Interviewer: The surface this binder covers is a patch of strands and loops on an SH3 domain-containing protein from Streptomyces. The target sequence is: MRMRAKVVTTIAAGLLAAAGMSAPTAAAVGQDTRAPASGQTVTNTWVYTWTSANIRSCASTQCSINYTVPANYELSAICWAHGQWVSQNGVSHDKWVLLGSGSSWIWGGLLKGNQTGNVPNQC

The starting binder sequence is: MEEIRRDMKKIYEEQKEPMIKLQKIANEKGEDSEEYKKFREEFDKENKEKEDKLAEKYGEEYNLLL

How do they meet?

Designer: The binder's first helix lies against target Thr61 and Gln62, its second against Trp85, and its third helix and tail reach Asn54, Arg56 and Val86 through Gln88. All structures and effects here are computed by a prediction model, not measured.

Interviewer: Binder Asn47, in the second helix, rests on target Trp85. What does N47A do?

Designer: Predicted binding is greatly improved, and this variant becomes the current lead. Ala47 still touches Trp85, so the benefit may come from removing a polar amide beside the aromatic ring.

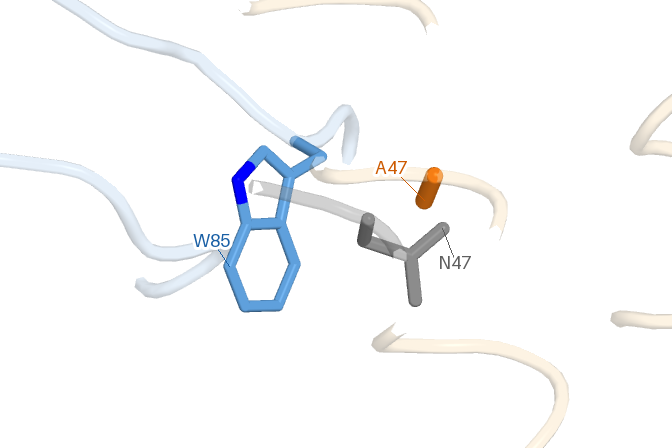
N47A beside target Trp85, with the old side chain gray, the new one orange and target residues blue. In every panel, a dashed line is a polar contact in that particular model; the text follows the consensus of the predictions, so the two can differ.

Interviewer: In the third helix, binder Tyr62 contacts target Val86 and hydrogen-bonds to the Ser87 backbone. What about Y62E?

Designer: It scores far below the current lead. The binder shifts, and glutamate only grazes Val86 through Gln88. A charged group probably substitutes poorly for the ring's packing surface.

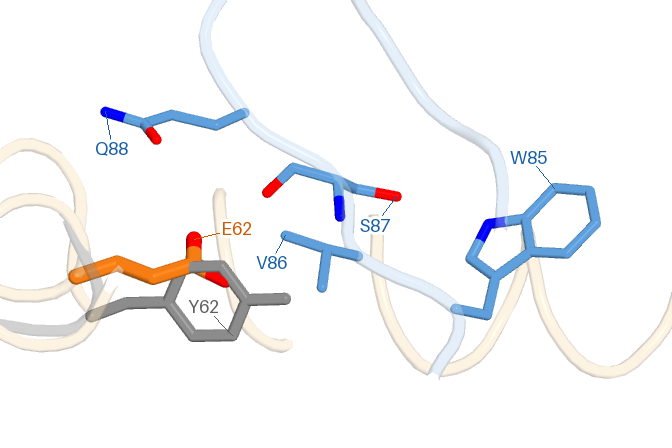
Y62E with target Trp85, Val86, Ser87 and Gln88.

Interviewer: Binder Arg5, in the first helix, just brushes target Gln62. And R5E?

Designer: Predicted binding is reduced. Glu5 has no lasting contact, and the charge reversal may matter more than that faint touch.

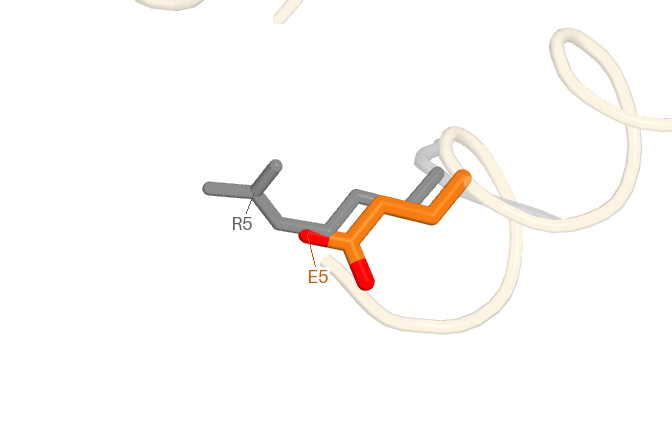
R5E, with no target residue close enough to draw.

Interviewer: One turn along, binder Lys9 also grazes target Gln62. How does K9E fare?

Designer: It too is predicted to impair binding. Glu9 keeps the same light contact, suggesting that this stretch prefers positive charge to negative.

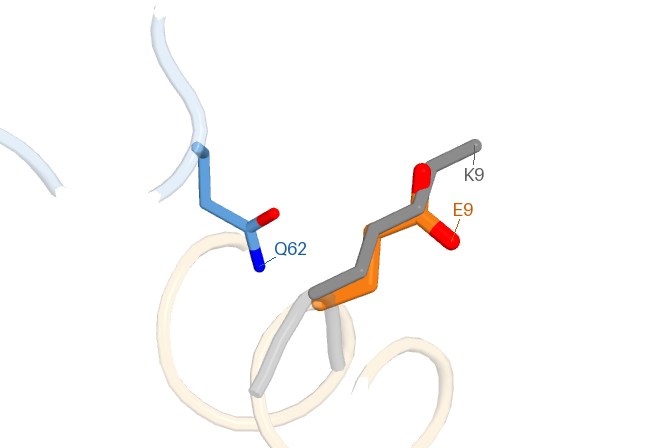
K9E near target Gln62.

Interviewer: E51Y replaces a second-helix glutamate lying against target Trp85. What happens?

Designer: It scores above the current lead and is carried forward. Tyr51 also lies against Trp85, and an aromatic ring plausibly suits tryptophan better than a carboxylate does. Binder Arg40 also regains a hydrogen bond to target His82.

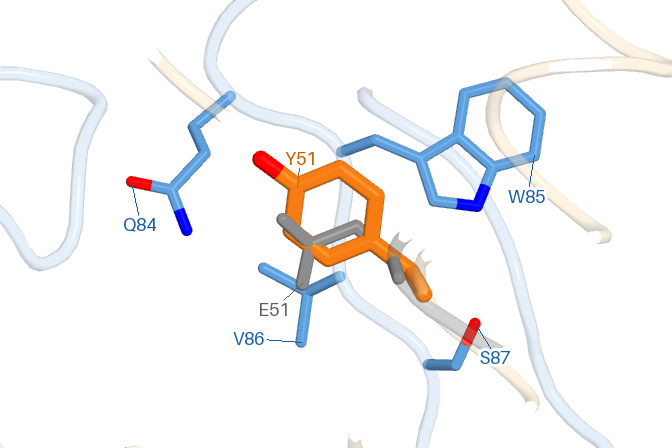
E51Y with target Gln84, Trp85, Val86 and Ser87.

Interviewer: Binder Glu60, in the third helix, has no persistent target contact. What of E60D?

Designer: Predicted binding is essentially unchanged, so Glu60 stays. Aspartate keeps the charge and likewise remains clear of the target.

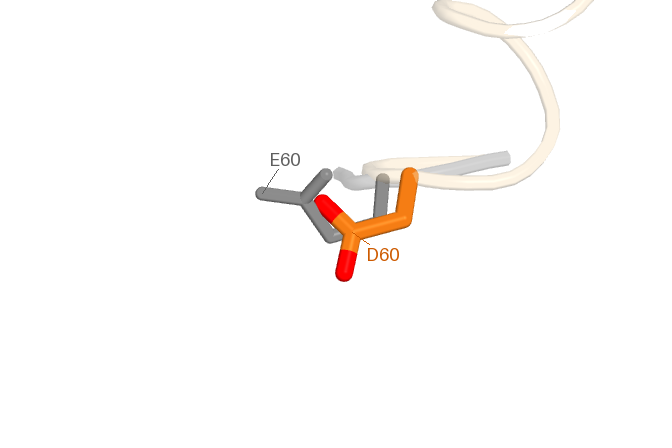
E60D, with no target residue within drawing range.

Interviewer: Binder Ala55, in the second helix, sits against target Ser87. What follows from A55V?

Designer: Predicted binding is sharply reduced. Val55 loses that contact, and binder Asp52 loses its backbone hydrogen bond to Ser87. Branched valine may be too bulky for this close approach.

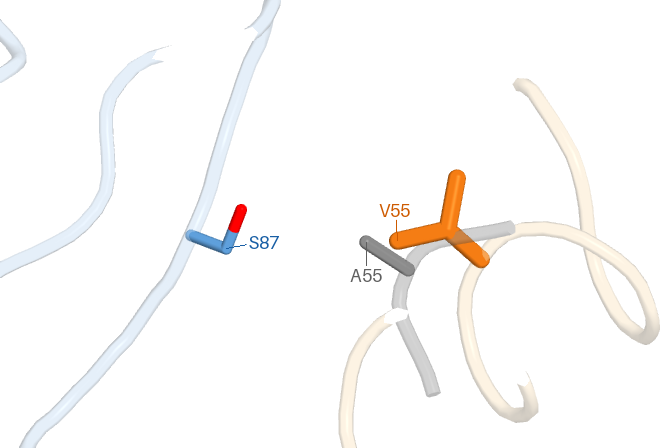
A55V near target Ser87.

Interviewer: In the first helix, binder Tyr12 spans target Ser60, Gln62 and Gln84. How does Y12L compare?

Designer: It scores about level with the current lead and is not adopted. Leucine keeps only the Gln62 contact, so the ring's wider reach seems dispensable.

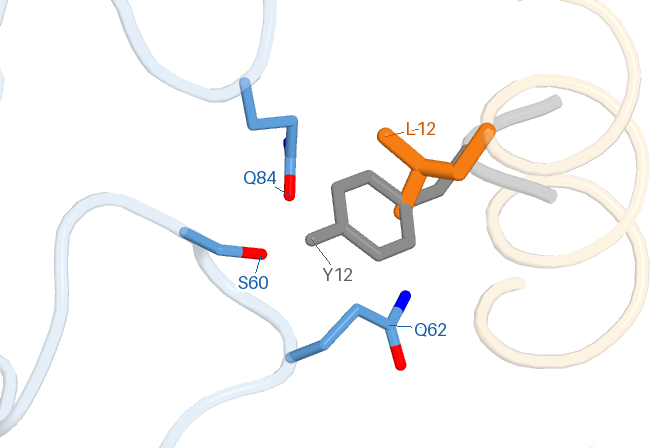
Y12L with target Ser60, Gln62 and Gln84.

Interviewer: Near the binder's tail, the Leu65 backbone hydrogen-bonds to target Arg56. What does L65A do?

Designer: It is predicted to impair binding severely. Ala65 keeps that bond, which leaves the loss unexplained locally. Contacts change elsewhere, so leucine may help position the binder.

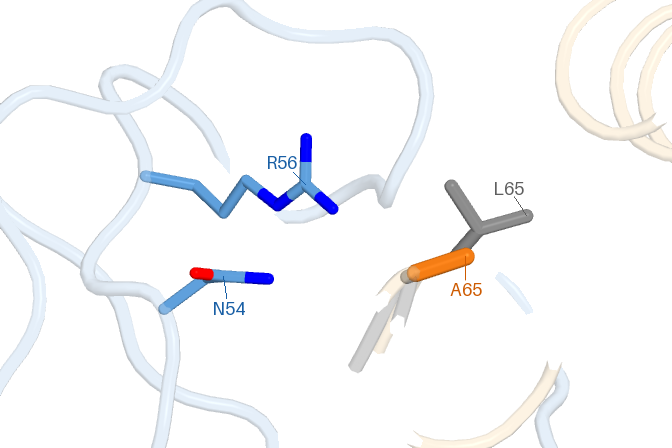
L65A with target Asn54 and Arg56.

Interviewer: Back at binder Ala47, against target Trp85, what about A47W?

Designer: Predicted binding is about unchanged, and alanine stays. Trp47 touches Trp85 too, while binder Gln15 gains backbone partners in target Gly83 and Trp85. Since both sizes fit, alanine's advantage over asparagine probably reflects polarity more than space.

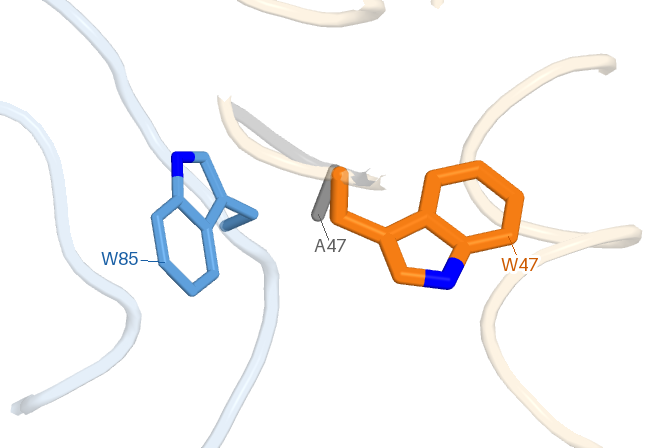
A47W beside target Trp85.

Interviewer: Binder Tyr36, in the second helix, makes only glancing contact with target His82. And Y36F?

Designer: That variant scores far below the current lead. Phe36 has no stable target contact, and binder Asp52 and Ala55 lose contacts with target Ser87. The hydroxyl may support the binder's shape or placement, though the contacts don't show how.

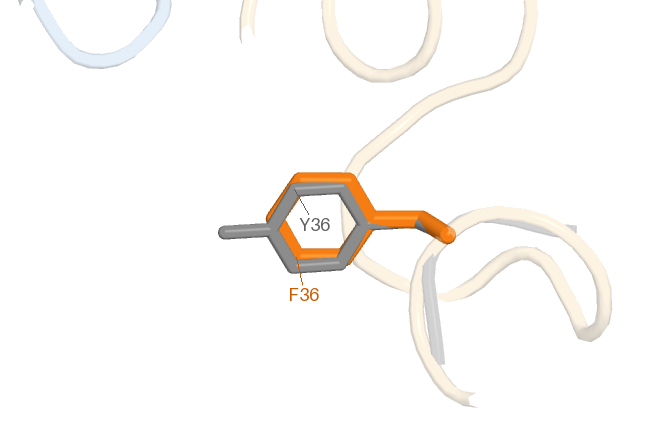
Y36F, with the old binder overlaid on the new pose and no target residue near enough to draw.

Interviewer: Binder Tyr62 still hydrogen-bonds to the target's Ser87 backbone. What happens with Y62L?

Designer: This replacement is predicted to improve binding and joins the current lead. Leu62 gives up the bond and settles against target Gln88, while binder Gly59 and Asn63 gain hydrogen bonds to target Gln88 and Asn89. A compact nonpolar side chain may seat this segment better.

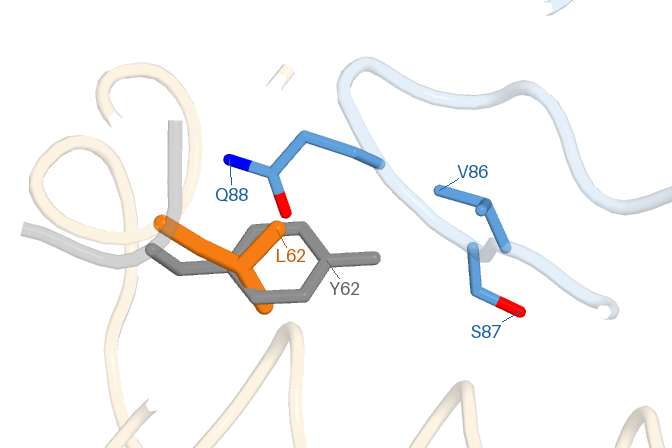
Y62L with target Val86, Ser87 and Gln88.

Interviewer: Binder Glu31, in a loop, hydrogen-bonds to target Gln122. What about E31D?

Designer: Predicted binding is effectively unchanged, and glutamate is retained. The shorter aspartate hardly reaches Gln122, so that bond seems to contribute little.

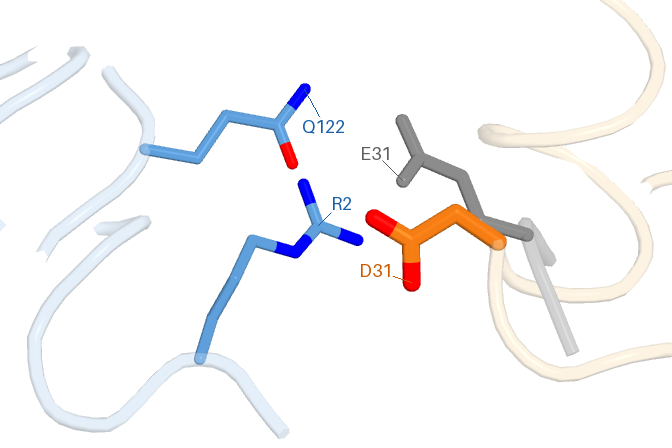
E31D with target Arg2 and Gln122.

Interviewer: In the second helix, binder Lys48 lies along target Trp85 and Ser92. How does K48Q do?

Designer: It scores below the current lead. Gln48 keeps the Trp85 contact and hydrogen-bonds to Ser87 and Ser92, but those bonds apparently cannot make up for lysine's charge or reach.

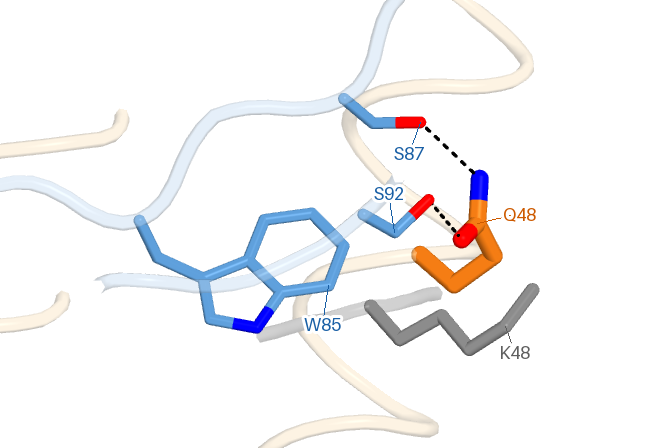
K48Q with target Trp85, Ser87 and Ser92.

Interviewer: Binder Met19, in the first helix, touches target Gly83. What does M19K bring?

Designer: Predicted binding is roughly unchanged, so methionine remains. Lys19 hydrogen-bonds to the Gly83 backbone and forms a salt bridge with target Asp94. The cost of taking those groups out of water may cancel the gain.

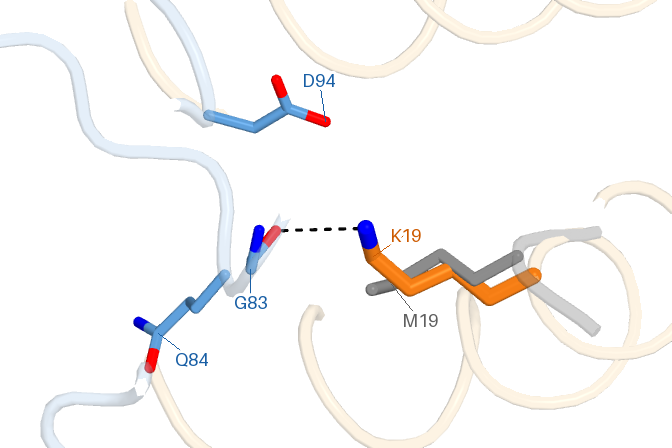
M19K with target Gly83, Gln84 and Asp94.

Interviewer: And K48F, at the binder lysine resting on target Trp85 and Ser92?

Designer: Predicted binding is greatly reduced. Phe48 leaves Trp85 for target Ser87 and Gly90 through Ser92, and several first-helix contacts disappear. Like glutamine, it removes the charge, and its rigid ring may also displace the binder.

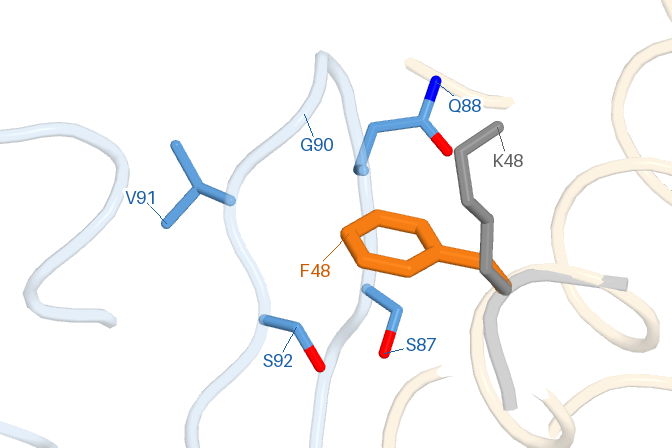
K48F with target Ser87, Gln88, Gly90, Val91 and Ser92, the old binder overlaid on the new pose.

Interviewer: Binder Leu62 sits against target Gln88. What is the effect of L62K?

Designer: It scores far below the current lead. Lysine restores the hydrogen bond to the Ser87 backbone but loses the packing on Gln88. Together with the glutamate result, this suggests that either charge is unwelcome here.

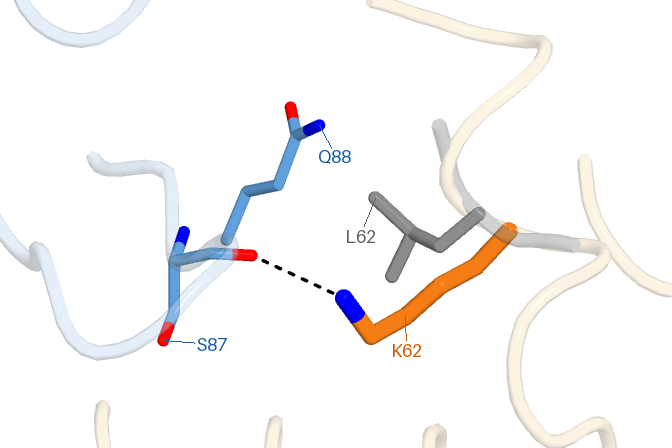
L62K with target Ser87 and Gln88.

Interviewer: Which design comes out best overall?

Designer: The one carrying N47A, E51Y and Y62L, which scores far above the start and has a confidently predicted interface. Its sequence is: MEEIRRDMKKIYEEQKEPMIKLQKIANEKGEDSEEYKKFREEFDKEAKEKYDKLAEKYGEELNLLL

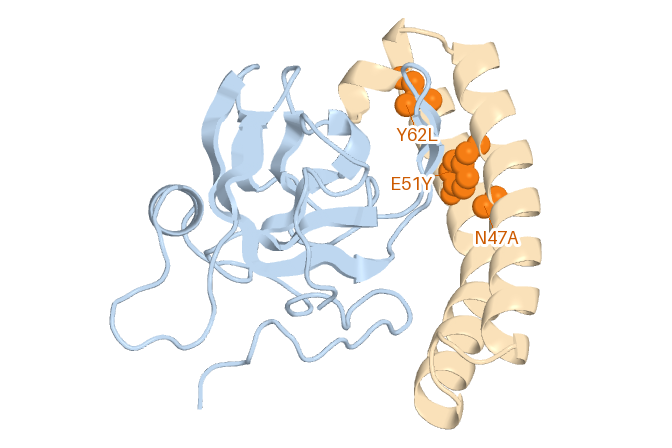
The final complex, with the target pale blue, the binder pale orange and side chains that differ from the start as orange spheres.

Interviewer: What does this target want from a binder?

Designer: The predictions favor surrounding target Trp85 with a nonpolar side chain at binder position 47, an aromatic one at 51 and lysine at 48. Along target Ser87 and Gln88, they favor a small alanine at binder position 55 and leucine at 62. The binder's tail makes backbone hydrogen bonds to target Asn54 and Arg56, with Leu65 worth keeping, and Tyr36 also matters despite its faint contact.

They disfavor charge at binder position 62, glutamate at 5 or 9, valine at 55, and glutamine or phenylalanine at 48. Binder positions 12, 19, 31 and 60 tolerate the replacements tried, and an added hydrogen bond or salt bridge does not by itself mean better predicted binding.